Interviewer: The site on this DUF4352 domain-containing protein from Actinomycetes mixes acidic residues such as D75, D140 and D143 with hydrophobic ones such as I138 and F181. How does a nanobody cover the greasy surface without leaving carboxylates short of partners?

Designer: That is the chemical problem. The structures and outcomes here come from a structural model, so they are plausible predictions that remain unverified.

Interviewer: The target sequence is: MPDVSACKGLAAIALGMSALTACGSEPNETSPAPSDTSPSTSRTNTTTPGAPPGAKVLGTPRKGQPFTLTTTYTDTPEPTKLQITVTSVTCGKPLDKSVLAYAASSIGTSTPTPKPESGKQYCVVVLDTVNIGNREIIWDTTDTVSLNVGATRYTQSQDDANHAGDYGQYLASKGRTGPSFGLNPGSKGPAPGVFQIPAGSTPSTLWVTSGTAIETIDGIEPGYLVKLS

The starting nanobody, numbered sequentially rather than by an antibody scheme, is: EVQLVESGGGLVQAGGSLRLSCAASGSTVSNQKMGWYRQAPGKQRVVVASIFPNDITYYSNSVKGRFTISRDNAKNTVYLQMNSLKPEDTAVYYCWLIVKKKGLYWGQGTQVTVSS

In silico complex, binder last:
């Protein structure tokens, strides 16, 4: 009986309420003292569907709630700060024909009617962005965002990224120039994304990394898990 | 210190081709986000092409199908192959690089002039 062994010293008080102090019930025993303590026990209880495995989840805002990506640079003391709000997630519709027509006319081709891959649907995501820092930011959704159905994460293919770019160009032609064009301090603009997910499914979350990509040479970067419901 | 040096600009007739180079020092180009912007006389700087860590590329509509961005990790260089050049492509072309935790860096620019 392990516990008994641990308690045997404890005598005096133990007799009336001995089990109290002598048996460090589990608290911690083992205490890890501070708790901080065991690093190995850190966030074991924070596994979250839609977050990349091993990623640190910086927050779980809802659609419509702003959050801030902060990046610190070693070459200058001022961090970049990009405030993001997910304002729109639209699935199950064709890509916007005004966007497609604008892109086609800009390169002198007929307007295409792209279709999702078999068994998939398009989702168009719009993130409003504001540069609240003191440095120019270049940012887009191409490799920084995943759209998730439960634990399954969907990223942009080459064709999806091309369509997202077409949305960004169209919005810029209407005076809404986004961060993929460079966003000066105090300026704002939309960052569109295009994804394909299983037809008939409903996305549950959006992952937005605070890194330069979801995965970099340092591994999986931290990020925000945006709740879409 | 991270530095970017563009080269390969010049004067070319419409329909011609040029290849721009952006040599990086102080950081690798592999697995980094890089791209090209251009600034025409009297206009704001605009996007031309980008290459991402996952090798997805992006092209502005005005150059899609004519320009190709690529990188050579062994030479630590990013390229912009420009074909079927038009007078509207006349601009100073700038490369840029985002280095994780270091910052956003710009080259000095290289002039491209397309005569009709």

The first mutation to the nanobody is F52K, in CDR2. How does it fare?

Designer: It is superior by the score and becomes the baseline. The phenylalanine lies against target D140, T142 and D143, a polar bed for an oily ring. In a shifted pose, lysine forms a salt bridge with D140 and still touches D143, probably a better chemical match.

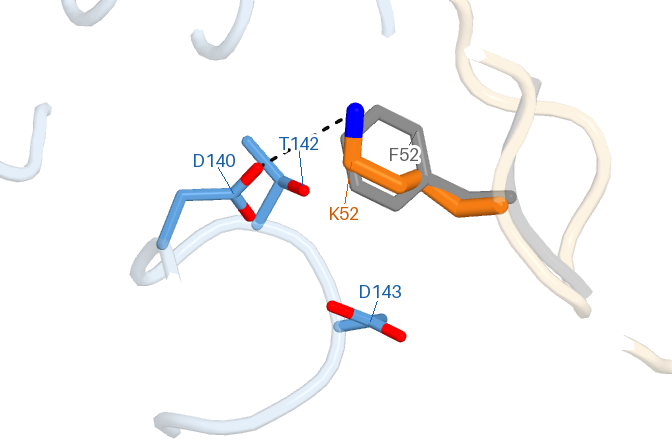
F52K beside target D140, T142 and D143, with the old side chain gray, the new one orange and the target's residues blue. Throughout, dashed lines are the polar contacts of just the one model drawn; some don't hold up in repeat predictions, and the text doesn't count them.

Interviewer: What about K52L together with K100I in CDR3?

Designer: The pair is far inferior by the score and is dropped. Leucine rests on target T142 and D143 but forfeits the D140 salt bridge, while isoleucine finds target I217. Removing two positive charges near an acidic surface may be costly, though neither mutation can be blamed alone.

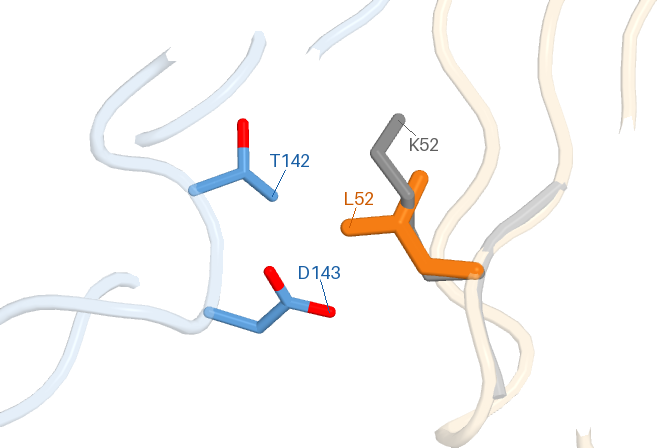
K52L near target T142 and D143, with the old binder laid onto the new pose.

Interviewer: And K33H, in CDR1?

Designer: Inferior by the score, so lysine stays. Its salt bridge to target D143 gives way to a histidine that only grazes I138. The binder's K52 picks up D143, apparently without making up the loss.

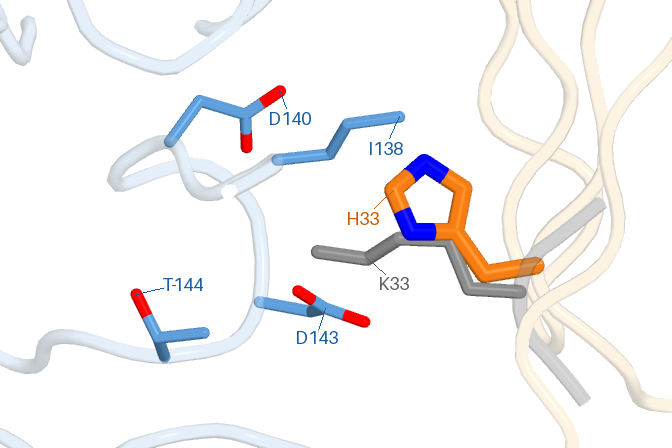
K33H with target I138, D140, D143 and T144.

Interviewer: What does I98H do in CDR3?

Designer: It too is inferior, and is set aside. Histidine keeps the isoleucine's contact with target T212 and adds a hydrogen bond to Y73. The pose moves, other polar contacts appear, and binder P53 leaves target D143. With so many gains, the contacts do not explain the decline.

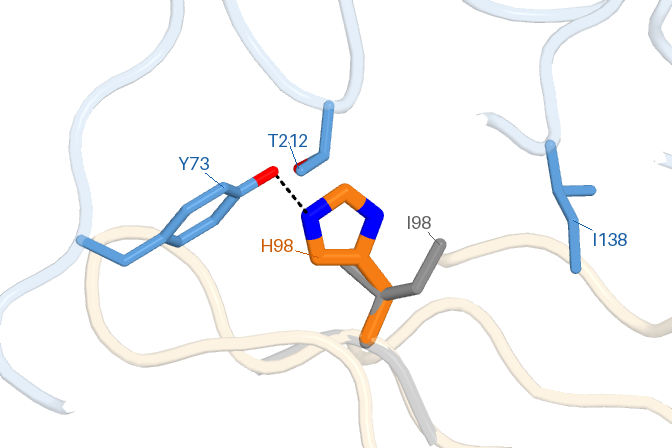
I98H among target Y73, I138 and T212.

Interviewer: How about K33Y?

Designer: By the score it is far inferior, and K33 remains. Tyrosine hydrogen-bonds to target D140 in place of the salt bridge to D143. Both replacements suggest that a flexible, charged side chain suits this spot better than a ring.

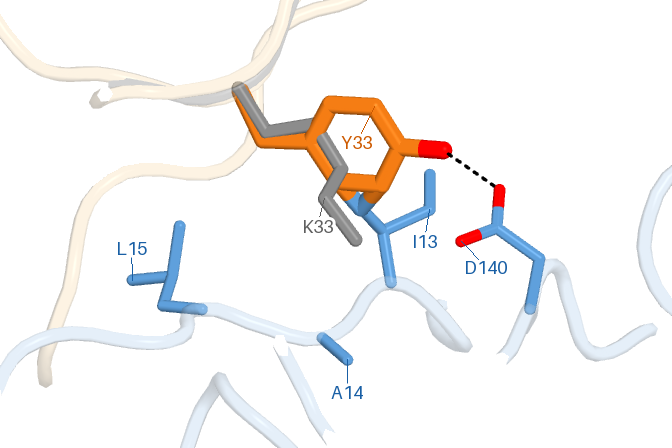
K33Y with target I13, A14, L15 and D140, the old binder laid onto the new pose.

Interviewer: What happens with Y58F, in CDR2?

Designer: This one is superior and joins the baseline. The tyrosine lies on target G165, whereas phenylalanine covers both G165 and Q169. Glycine leaves room for a ring against the helix, and the ring may settle more easily without a hydroxyl to accommodate.

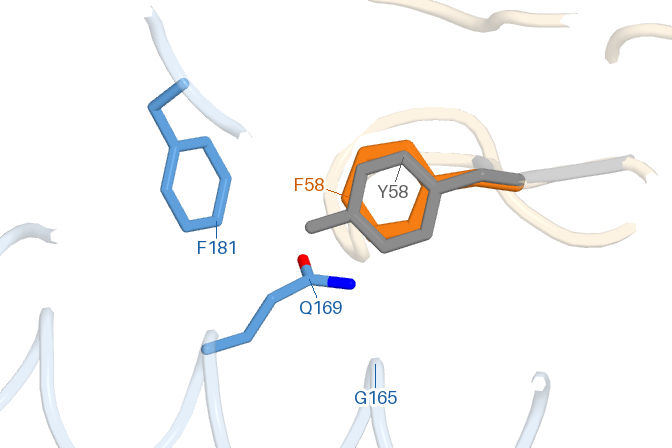
Y58F near target G165, Q169 and F181, with the old binder laid onto the new pose.

Interviewer: Does the charge reversal K101E in CDR3 matter?

Designer: The score is about level, and lysine is retained. Both residues hydrogen-bond to target T74 through the backbone, which may explain the tolerance even though glutamate sits near the like-charged target D218.

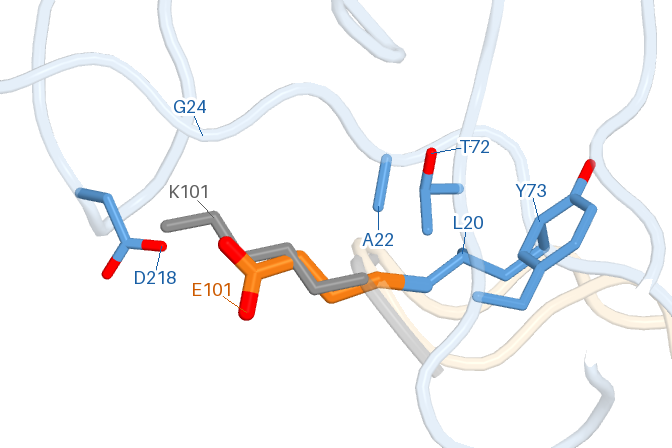
K101E with target residues including T72, Y73 and D218.

Interviewer: And next door, K100R?

Designer: Superior by the score, giving a new baseline. Lysine touches target D218 and pairs with E221. Arginine pairs with D218 and lies along T212, T216 and I217, so its broad guanidinium group plausibly covers more of this loop. As the pose adjusts, binder N54 reaches target D143, though binder K33 loses its salt bridge there.

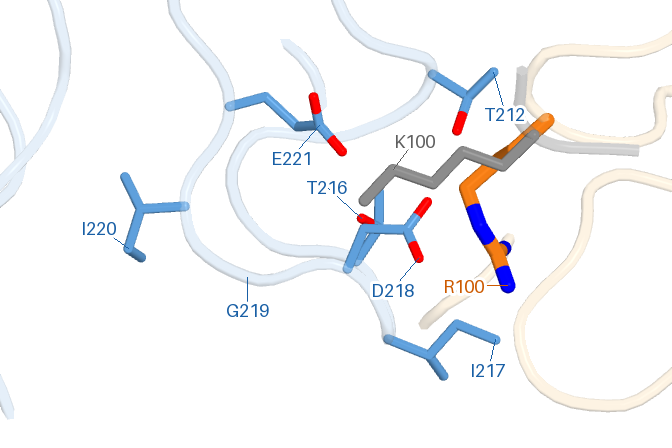
K100R beside the target loop containing T212, T216, I217, D218 and E221.

Interviewer: What comes of W96K, in CDR3?

Designer: It is far inferior by the score and is discarded. Tryptophan sits against target I138, and with lysine the model cannot place the nanobody reliably. Losing a large hydrophobic contact could be responsible, as could disturbing the nanobody's own packing.

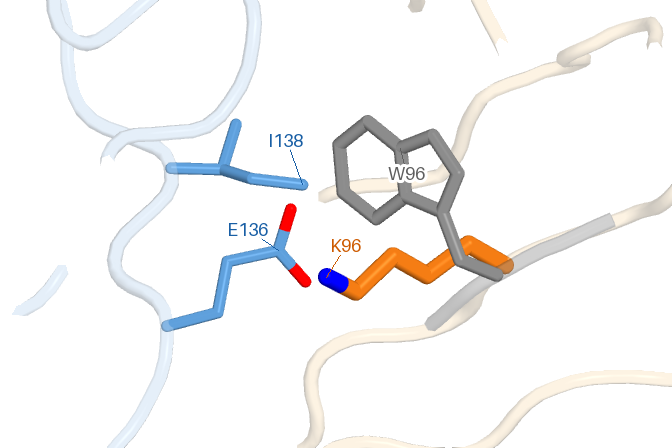
W96K near target E136 and I138.

Interviewer: And Y59F, in CDR2?

Designer: Essentially unchanged by the score, so tyrosine stays. Either residue bonds to target Q169 through its backbone, leaving the hydroxyl no evident role.

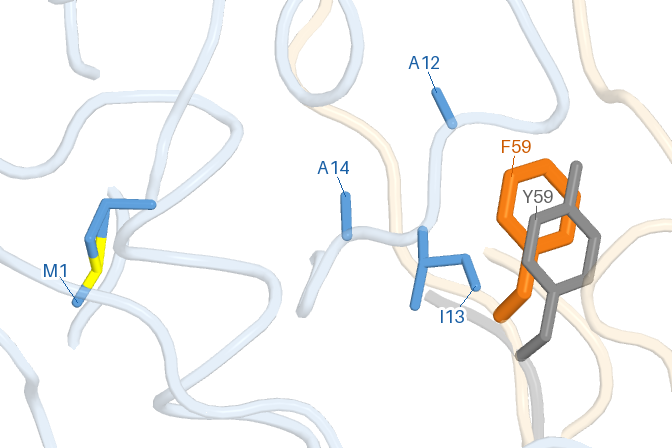
Y59F with target M1, A12, I13 and A14.

Interviewer: This round pairs K52N with Y105K in CDR3. What is the result?

Designer: Together they are superior, and both enter the baseline. Asparagine trades the salt bridge with target D140 for hydrogen bonds to D140 and T142, while binder K33 takes over pairing with D140. At 105, a hydrogen bond to target D75 becomes a salt bridge. The shifted pose costs binder R100 its bridge to target D218, and binder W106 its contact with target I138. The credit cannot be divided between the mutations.

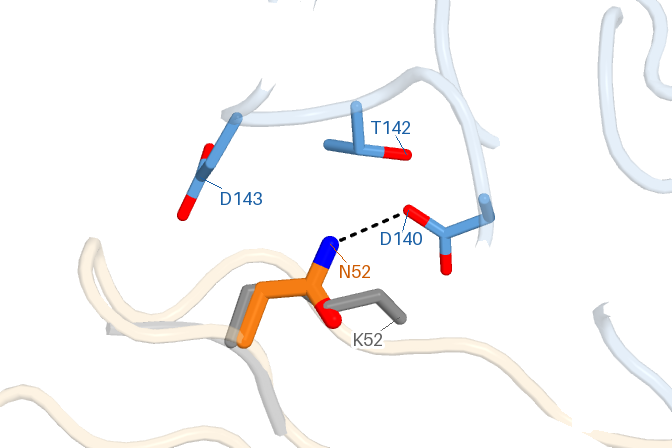
K52N beside target D140, T142 and D143.

Interviewer: What does a larger ring do, in Y59W?

Designer: It proves inferior by the score and is not kept. The backbone bond to target Q169 survives, but the pose shifts. No lost contact accounts for the result.

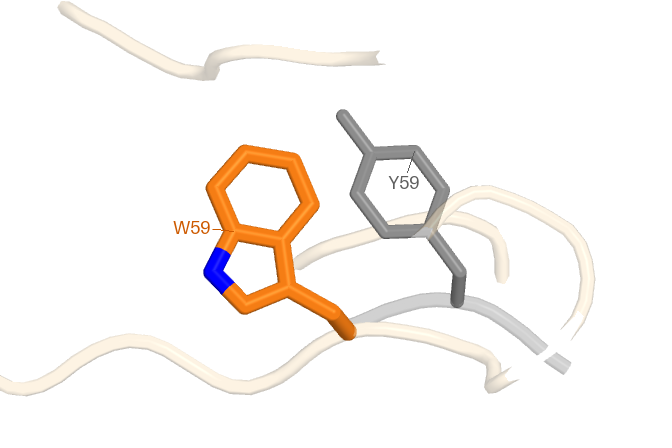
Y59W, with no target residue close enough to be drawn.

Interviewer: And Y59F on this baseline?

Designer: Again the score is about even, with the same backbone bond to target Q169. Tyrosine remains.

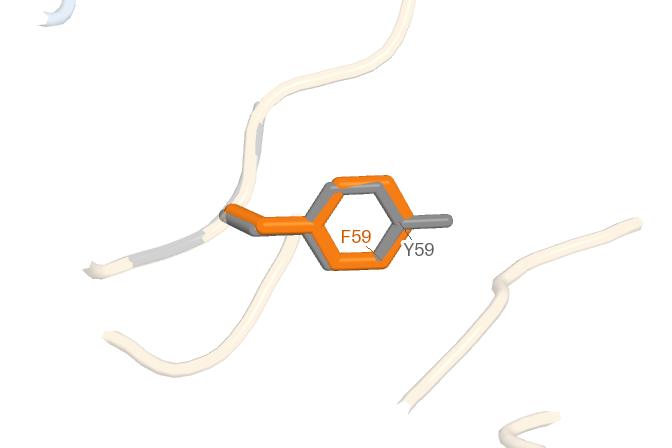
Y59F, with no target residue near enough to appear.

Interviewer: How does K102R in CDR3 compare?

Designer: It is roughly tied with the baseline and is not adopted. Both side chains lean on target D75 without a salt bridge, so arginine seems to add nothing.

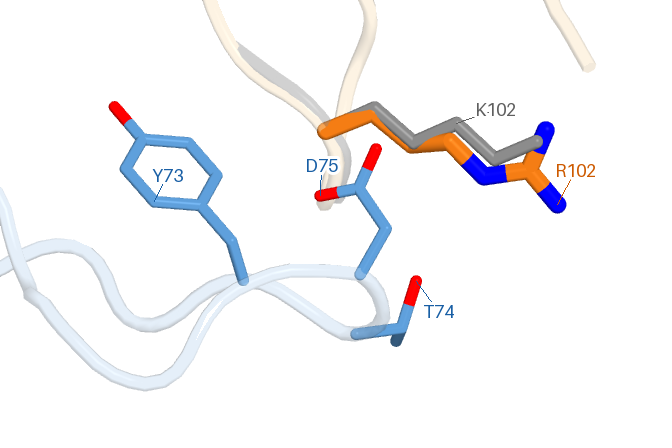
K102R near target Y73, T74 and D75.

Interviewer: What about Y59Q with L104W in CDR3?

Designer: That combination is far inferior by the score, and the baseline stands. Glutamine loses the backbone bond to target Q169 and only brushes it. Leucine contacts target E136 and I138, but tryptophan keeps just I138. In the altered pose, binder N52 and N61 lose hydrogen bonds to target D140 and S106, respectively. Either mutation could be responsible.

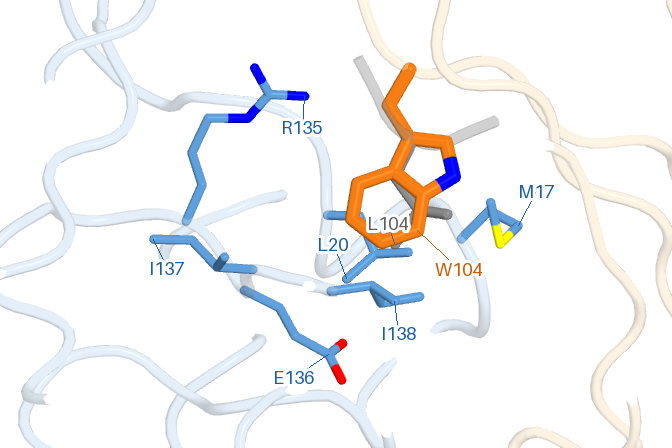
L104W with target residues including R135, E136, I137 and I138.

Interviewer: And N52S?

Designer: Comparable by the score, so asparagine stays. Serine hydrogen-bonds to target D143 instead of D140 and T142, and binder R100 regains its bridge to target D218. Position 52 appears to accept more than one polar arrangement.

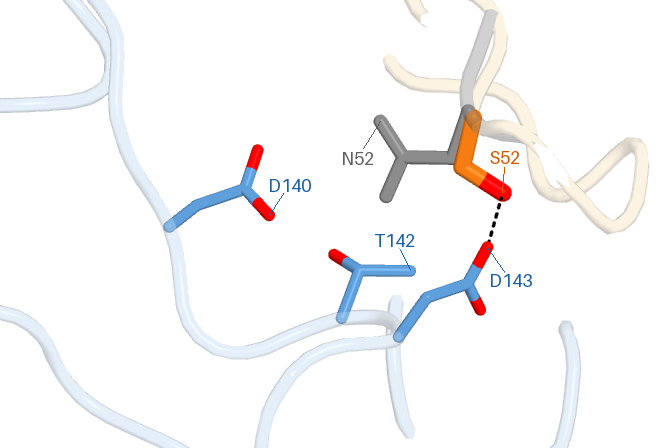
N52S beside target D140, T142 and D143.

Interviewer: What does N54L do in CDR2?

Designer: It is inferior by the score and is left out. Asparagine nestles against target D143 and bonds to it through the backbone, while leucine makes no lasting contact. Binder N52 and P53 also lose contacts, suggesting that the hydrophobic residue unsettles the whole turn.

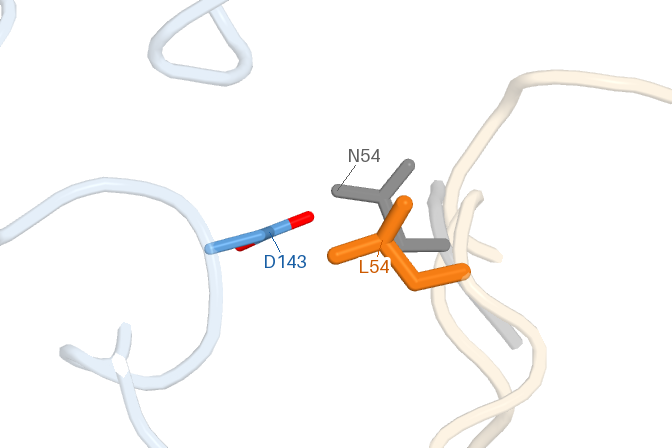
N54L near target D143.

Interviewer: Which design comes out best overall?

Designer: The one carrying F52N, Y58F, K100R and Y105K. It is far superior to the start by the score, with a confidently predicted interface.

Its sequence is: EVQLVESGGGLVQAGGSLRLSCAASGSTVSNQKMGWYRQAPGKQRVVVASINPNDITFYSNSVKGRFTISRDNAKNTVYLQMNSLKPEDTAVYYCWLIVRKKGLKWGQGTQVTVSS

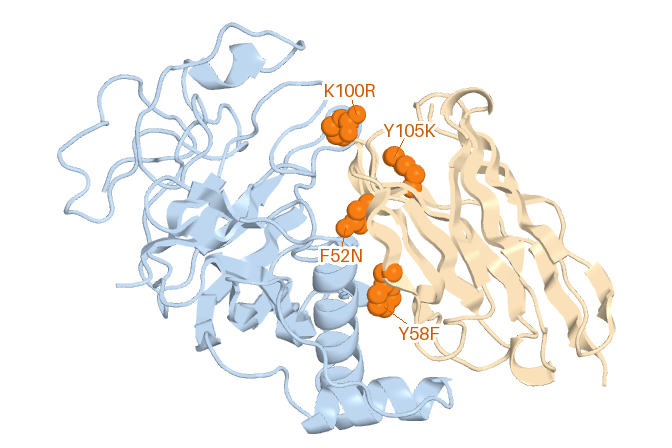
The final complex, with the target pale blue, the binder pale orange and side chains that differ from the start as orange spheres.

Interviewer: So what does this target want from a binder?

Designer: The predictions favor polar and positive partners for its acidic loops. Around target D140, T142 and D143, that means lysine at binder position 33, asparagine or serine at 52, and asparagine at 54. They favor arginine at 100 along the target's T212 to I217 stretch, and lysine at 105 facing target D75, although that lysine is only assessed in a pair.

They also favor hydrophobic cover, with binder W96, I98 and L104 around target I138, and binder F58 over target G165, Q169 and F181. Binder positions 59 and 101 contribute backbone hydrogen bonds and tolerate some substitution, though tryptophan at 59 is disfavored. The main things to avoid are rings at 33, oily side chains at 52 or 54, histidine at 98, and lysine in place of W96.